Biochemist: The target is a rhodanese-related sulfurtransferase from Bacillota: MGLFNLFKHVDINAEVEAMKAIENAVLLDVRSKEEYLGGHIPGSKNVPVENIEKVVDVIADKNTPVFVYCLRGSRSASAVSAMEKMGYTNAKSIGGIVSYKGKTVIGSN

The starting nanobody, numbered sequentially along its chain, is: DVQLVESGGGLVQAGGSLRLSCAASGFIIDRFHVYWGRQAPGKGREWVSGMSSEGGDMAYASSVKGRFTISRDNAKNTLYLQMNNLKPEDTALYYCAKQQGSSGETKIDFDSSYWGQGTQVTVSS

Co-folded model of the target and the binder:
């Protein structure tokens, strides 16, 4: 038994592109509402990590492929850990928006 | 729910070959790191081989390198382990496991929440 740190770090840019080929995938921003309104990845939904239990109201099908991001990656890891305990077994932390190179949108879009 | 169903084990003579399968449901297999582990009688769990998400980078424990090959069929959502030149010390219950989605990193922790009941491999001398 041991630690096997043999694989490349997750790249949010590659993940967002790959998501486009997956039917019914959801991009989830777990930053605060204020952070989200100030700029977020287009098409993402917002459920702050502090209120992650409310994700059941946003994503009813627990088999949904969910791609979860935050600012730098730590909150999204915590959010996914909680979501897994709630039955969201196809949720994955994809890192932080600080590394995202695509366009962002402001407001509630 | 995640389900992992292993098959393909059996009794084989030393030097022989077996191919193990792990049928996955409840997650998309190429989106997560996936692994094979084994547990020999009276011993702890041992990591055997892993395959990374997306690009499919492969890693092997030193004890099986050059003899075992991990592979994945994304259309069937299935992971495989081709085991060649089997040795009596390969005798174990073999099981597959899925990376926790919270990991996000390259680090592999074999204590995932889901692994199957396993498939027995017995190698006679």
């Amino acid at each position: 038994m041991g630690l096997f740190n043999l694989f490349k770090h997750v790249d949010i840019n590659a993940e967002v592109e790959a998501m486009k080929a997956i039917e019914n995938a959801v991009l989830l921003d777990v930053r605060s509402k204020e952070e989200y309104l100030g700029g977020h990845i287009p098409g993402s939904k917002n459920v702050p990590v502090e209120n992650i239990e409310k994700v059941v109201d946003v994503i009813a099908d627990k088999n949904t492929p969910v791609f979860v991001y935050c600012l730098r990656g730590s909150r999204s890891a915590s959010a996914v850990s909680a979501m897994e305990k709630m039955g969201y077994t196809n949720a994955k932390s994809i890192g932080g928006i600080v590394s995202y190179k695509g366009k962002t949108v402001i407001g509630s879009n | 729910d995640v389900q992992l169903v292993e098959s393909g084990g059996g009794l084989v003579q030393a030097g022989g070959s077996l191919r193990l399968s792990c049928a996955a449901s409840g997650f998309i297999i190429d989106r997560f790191h996936v692994y094979w582990g084994r547990q020999a009688p009276g011993k702890g769990r041992e990591w055997v081989s892993g395959m990374s998400s997306e690009g499919g980078d492969m890693a092997y424990a030193s004890s099986v390198k050059g003899r075992f090959t991990i592979s994945r069929d994304n259309a069937k959502n299935t992971l495989y382990l081709q085991m060649n030149n089997l040795k009596p010390e390969d005798t174990a219950l073999y099981y597959c496991a899925k990376q926790q989605g919270s990991s996000g990193e390259t680090k592999i922790d074999f204590d995932s929440s889901y692994w199957g009941q396993g498939t027995q491999v017995t190698v006679s001398s």

Structural biologist: Every structure and binding outcome we discuss is computed, not measured.

Biochemist: The first step puts isoleucine in place of the binder's His33 in CDR1 and tyrosine in place of Gly101 in CDR3. Would you expect that to destabilise the complex?

Structural biologist: The starting design, our template, has no reliable pose, so its contacts are unknown. Yes, the complex is likely destabilised. The variant's placement is also uncertain, so contacts cannot explain why.

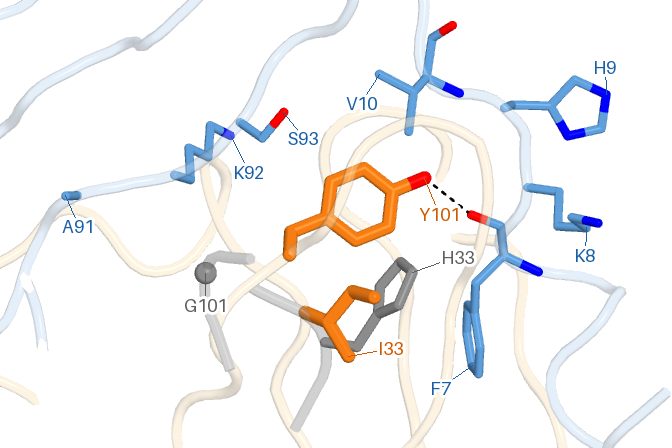
Binder changes to Ile33 and Tyr101, with old side chains gray, new ones orange, and target residues including Phe7, Val10 and Ser93 blue. Only one of the repeated predictions is pictured each time, with dashes for its possible hydrogen bonds; the text counts only contacts that most of the models share.

Biochemist: True or false: tryptophan in place of Asp57, in CDR2, would boost affinity.

Structural biologist: Asp57 has no known partners in this template. False; predicted affinity goes down. The pose remains doubtful, and we keep aspartate.

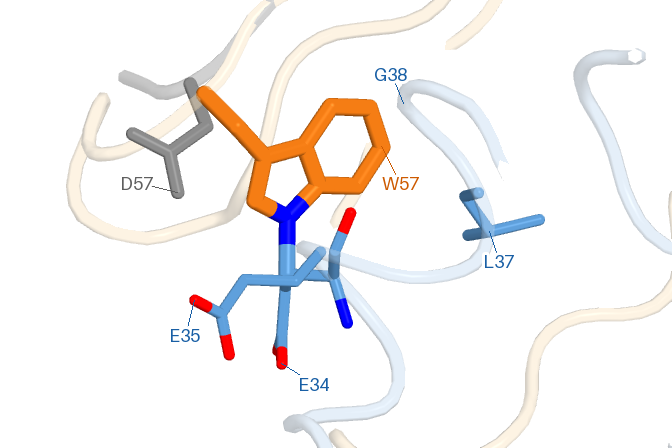
Tryptophan in place of Asp57, with target Glu34, Glu35 and Leu37, the old binder overlaid on the new pose.

Biochemist: Should I worry that threonine in place of Lys107 and valine in place of Ile108, in CDR3, might wreck binding?

Structural biologist: I cannot say what the originals touch. Yes, binding is predicted to worsen. No trustworthy arrangement emerges to suggest a cause, and neither change stays.

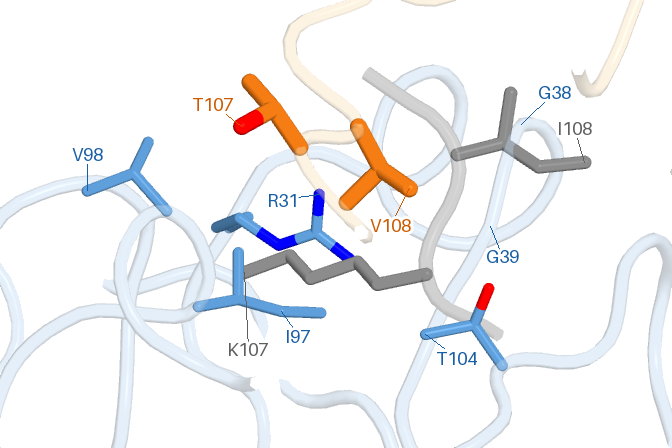
Changes to Thr107 and Val108, with target Arg31, Ile97 and Val98, the old binder overlaid on the new pose.

Biochemist: How would you classify glutamate in place of Gly101: enhancing, neutral or detrimental?

Structural biologist: The glycine's surroundings are unresolved. The prediction is detrimental. Losing glycine's flexibility may hinder CDR3, but without a dependable pose that is conjecture. Glycine stays.

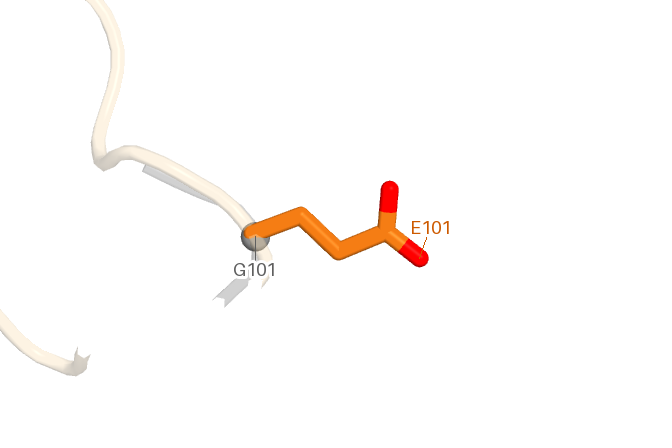
Glutamate in place of Gly101, the old binder overlaid on the new pose, with no target residue close enough to draw.

Biochemist: Tell me if threonine in place of Ser102, with serine in place of Ile108, compromises binding.

Structural biologist: Neither CDR3 residue can be placed against the target. Yes, modelled binding is compromised. The uncertain structure offers no explanation, and the template stands.

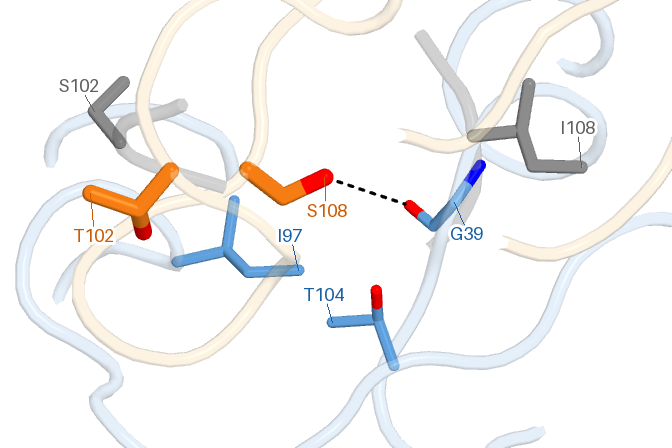
Changes to Thr102 and Ser108, with target Gly39, Ile97 and Thr104, the old binder overlaid on the new pose.

Biochemist: Would histidine in place of Ile28 and tryptophan in place of His33, both in CDR1, destabilise the complex?

Structural biologist: Their original contacts are likewise unknown. Yes, the complex is likely less stable. Its geometry is still unsettled, and I cannot separate the two effects. Both changes are dropped.

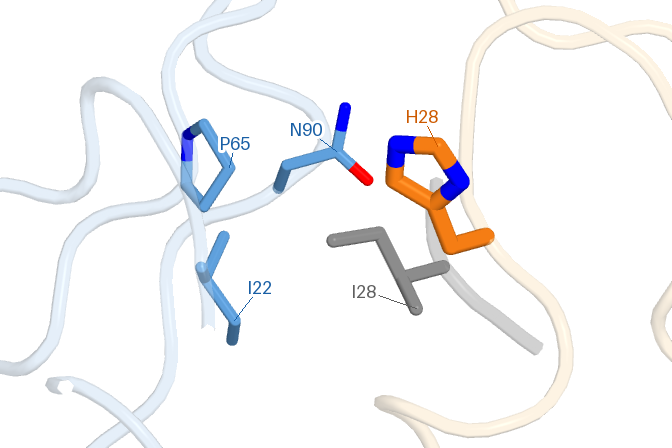
Histidine in place of Ile28, with target Ile22, Pro65 and Asn90.

Biochemist: True or false: affinity rises with isoleucine in place of Arg31 in CDR1 and methionine in place of Ala59 in CDR2.

Structural biologist: Neither old residue has assignable contacts. True, predicted affinity goes up, and this becomes the template. There is now a credible pose. Ile31 rests against target Ile22 and Phe67, and its backbone hydrogen-bonds to target Lys92, while Met59 meets target Leu6. Nonpolar side chains plausibly suit these greasy surfaces, though this step alone credits neither change.

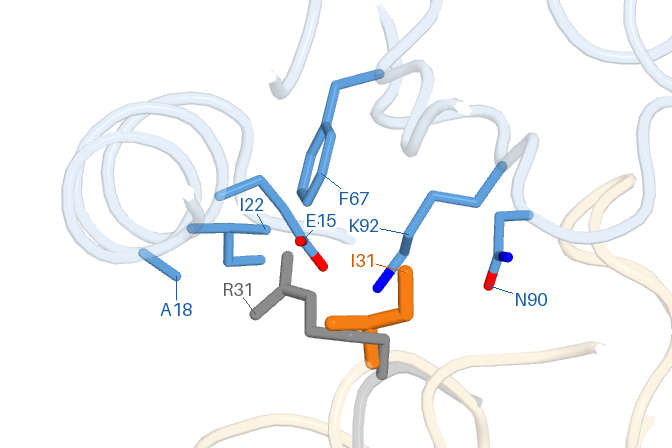
Isoleucine in place of Arg31, with target Ile22, Phe67, Asn90 and Lys92.

Biochemist: I'm worried that phenylalanine in place of Glu54, in CDR2, might wreck binding. Should I be?

Structural biologist: Glu54 lies against target Ala18. No, predicted binding improves greatly, giving us a new template. Phe54 keeps that contact and also reaches target Ile22 and Phe67. The ring probably covers a hydrophobic patch where a carboxylate would be costly to bury.

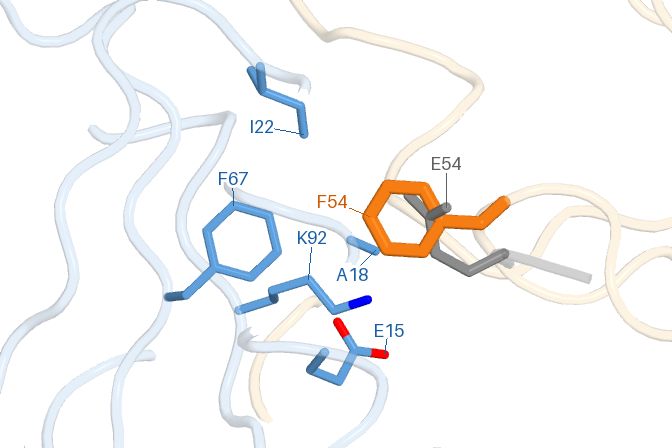
Phenylalanine in place of Glu54, with target Ala18, Ile22 and Phe67.

Biochemist: Is threonine in place of Asp57 enhancing, neutral or detrimental?

Structural biologist: Asp57 only grazes target Phe7 and Lys8. The prediction is roughly neutral, so the template stays. Thr57 settles against target Phe7 and binder Tyr35 gains target Leu6, but binder Phe32 loses target Ala91. These small shifts may cancel.

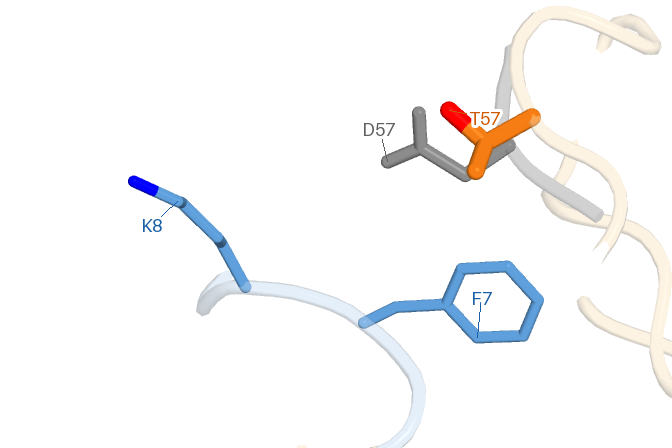
Threonine in place of Asp57, with target Phe7 and Lys8.

Biochemist: Tell me whether alanine in place of Gly101 compromises binding.

Structural biologist: The backbone of Gly101 hydrogen-bonds to target Glu84 and to the backbone of target Ser93. Yes, binding is predicted to suffer, so we keep glycine. Alanine loses both bonds and merely brushes that surface, while binder Phe32 loses target Ala91. Even a methyl group may prevent the close approach or backbone shape required, which would fit the glutamate and tyrosine variants too.

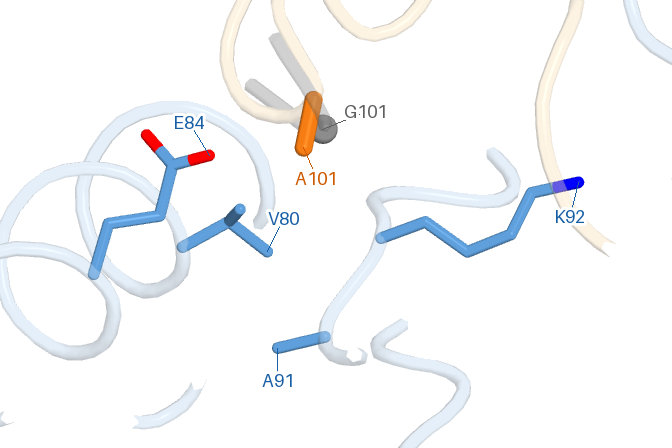
Alanine in place of Gly101, with target Val80, Glu84, Ala91 and Lys92.

Biochemist: Would you expect tyrosine in place of Asp57, with proline in place of Thr106 in CDR3, to destabilise the complex?

Structural biologist: Asp57 skims target Phe7 and Lys8. Thr106 lies along target Phe7, Lys8 and His9 and shares a backbone hydrogen bond with target Leu6. Yes, the complex is likely destabilised, and the template stands. Tyr57 finds no lasting partner. Pro106 loses that bond and target His9, and binder framework residue Trp47 loses target Leu6. Proline's rigidity and missing amide hydrogen could be responsible, but so could tyrosine's bulk.

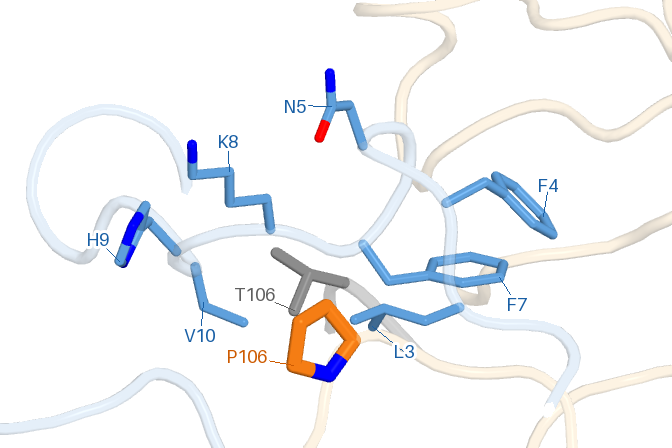
Proline in place of Thr106, with target Phe7, Lys8 and His9.

Biochemist: True or false: glycine in place of Ser52, in CDR2, would boost affinity.

Structural biologist: Ser52 sits against target Phe7. False; predicted affinity stays about level, and serine remains. Glycine hardly reaches that ring, suggesting the serine's contact contributes little.

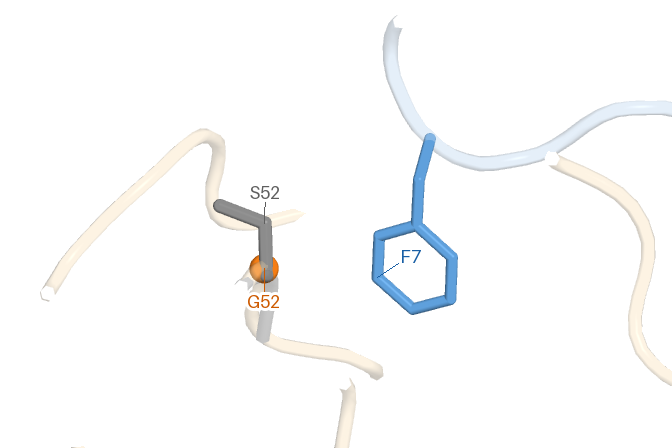
Glycine in place of Ser52, with target Phe7.

Biochemist: Should I worry about aspartate in place of Phe54 together with alanine in place of Met59?

Structural biologist: Phe54 covers target Ala18, Ile22 and Phe67, and Met59 contacts target Leu6 and Phe7. Yes, binding is predicted to worsen sharply, so the pair is rejected. Asp54 holds no steady contact, and Ala59 scarcely reaches methionine's partners. A short, charged side chain probably suits the hydrophobic patch poorly, although this step cannot apportion the loss.

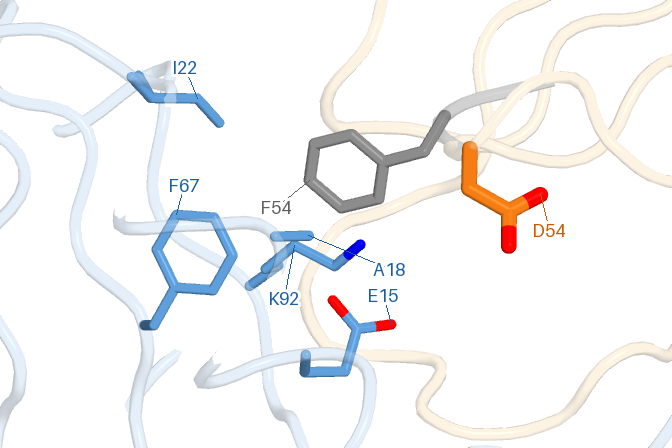
Aspartate in place of Phe54, with target Ala18, Ile22 and Phe67.

Biochemist: Classify serine in place of Phe32, in CDR1, with leucine in place of Ser52: enhancing, neutral or detrimental?

Structural biologist: Phe32 leans on target Asn90 and Ala91, and Ser52 on target Phe7. The prediction is detrimental, so neither is kept. Ser32 has no stable partner, Leu52 meets target Lys8 instead, and binder His33 loses target Phe7. Binder Ile31 gains target Ile22 and Pro65, and binder Asp57 gains target Lys8, apparently without compensating. Either the missing ring or leucine's size could matter.

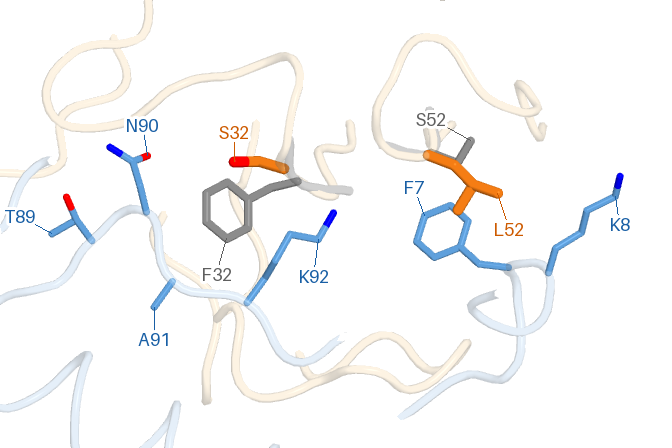
Changes to Ser32 and Leu52, with target Phe7, Lys8, Asn90 and Ala91.

Biochemist: Tell me if alanine in place of Met59, alone, compromises binding.

Structural biologist: Met59 rests on target Leu6 and Phe7. Predicted binding is strengthened, and this becomes the template. Ala59 only grazes those residues, and binder Thr106 loses target His9. However, binder His33 gains target Val10, binder Phe54 gains target Glu15, and binder Asp57 hydrogen-bonds to the backbone of target Lys8. A smaller residue may let the interface settle more closely. This points to Asp54 as the cause of the earlier sharp loss and, less directly, to Ile31 as the source of the gain it shared with Met59.

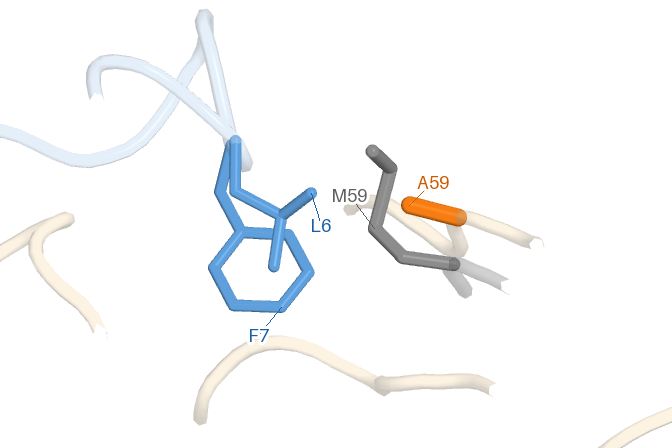
Alanine in place of Met59, with target Leu6 and Phe7.

Biochemist: Would isoleucine in place of Glu105 and tyrosine in place of Lys107, in CDR3, destabilise the complex?

Structural biologist: Glu105 lightly touches target Val10 and Asp11, while Lys107 lies against target Phe4. Yes, the complex is likely much less stable, and the template stays. Ile105 has no consistent contact, Tyr107 meets target Phe7, and the pose shifts. Binder Lys98 and Gln100 gain a salt bridge and a hydrogen bond, respectively, with target Glu84. But binder Ile31 loses target Phe67, and binder His33 loses target Phe7 and Val10. The lost packing probably outweighs the new polar contacts.

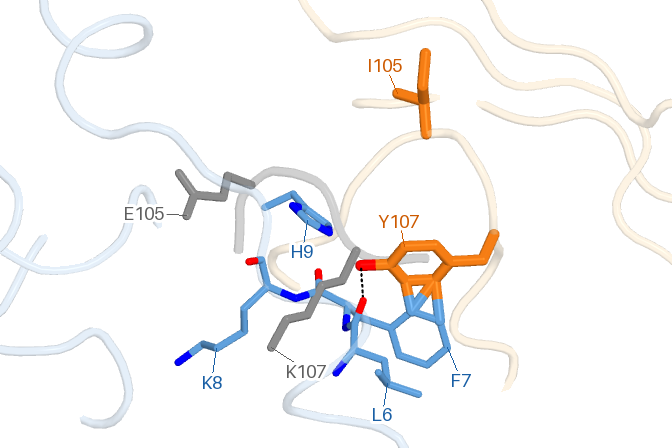
Changes to Ile105 and Tyr107, with target Leu6 through His9, the old binder overlaid on the new pose.

Biochemist: Which design ranks best overall?

Structural biologist: The one with isoleucine in place of Arg31 and phenylalanine in place of Glu54, with position 59 back at alanine. It ranks far above the start, with a confidently predicted interface: DVQLVESGGGLVQAGGSLRLSCAASGFIIDIFHVYWGRQAPGKGREWVSGMSSFGGDMAYASSVKGRFTISRDNAKNTLYLQMNNLKPEDTALYYCAKQQGSSGETKIDFDSSYWGQGTQVTVSS

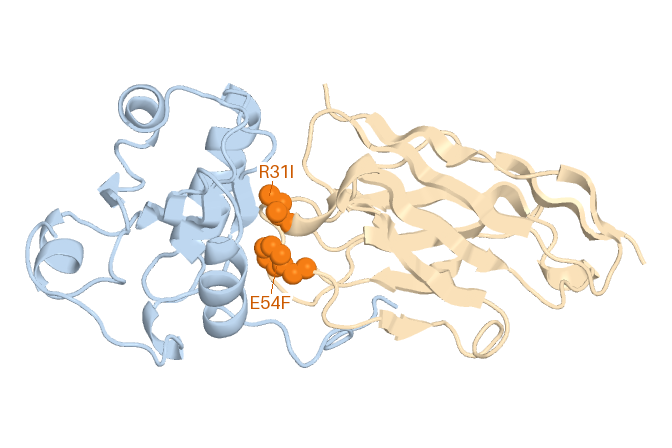
The whole complex, target pale blue and binder pale orange, with binder Ile31 and Phe54 as orange spheres.

Biochemist: What does this target want from a binder?

Structural biologist: The predictions favor hydrophobic cover for target Ala18, Ile22 and Phe67, most clearly from phenylalanine at binder position 54, probably helped by isoleucine at 31. Nearby, binder Ile28 and Phe32 supply nonpolar packing around target Asn90.

The target's N-terminal stretch provides another surface. Its Phe7 meets binder His33, Tyr35 and Thr106, its Leu6 meets binder Trp47 and Ile108, and its Phe4 meets binder Lys107.

Small residues matter too: the predictions favor glycine at binder position 101 for its backbone hydrogen bonds, and alanine over methionine at 59. Position 52 tolerates glycine, and 57 threonine. They disfavor acidic residues at 54 and side chains at 101. More tentatively, because the evidence comes from paired changes or uncertain poses, they argue against large aromatics at 57, proline at 106, removing the ring at 32, and replacing His33, Glu105, Lys107 or Ile108.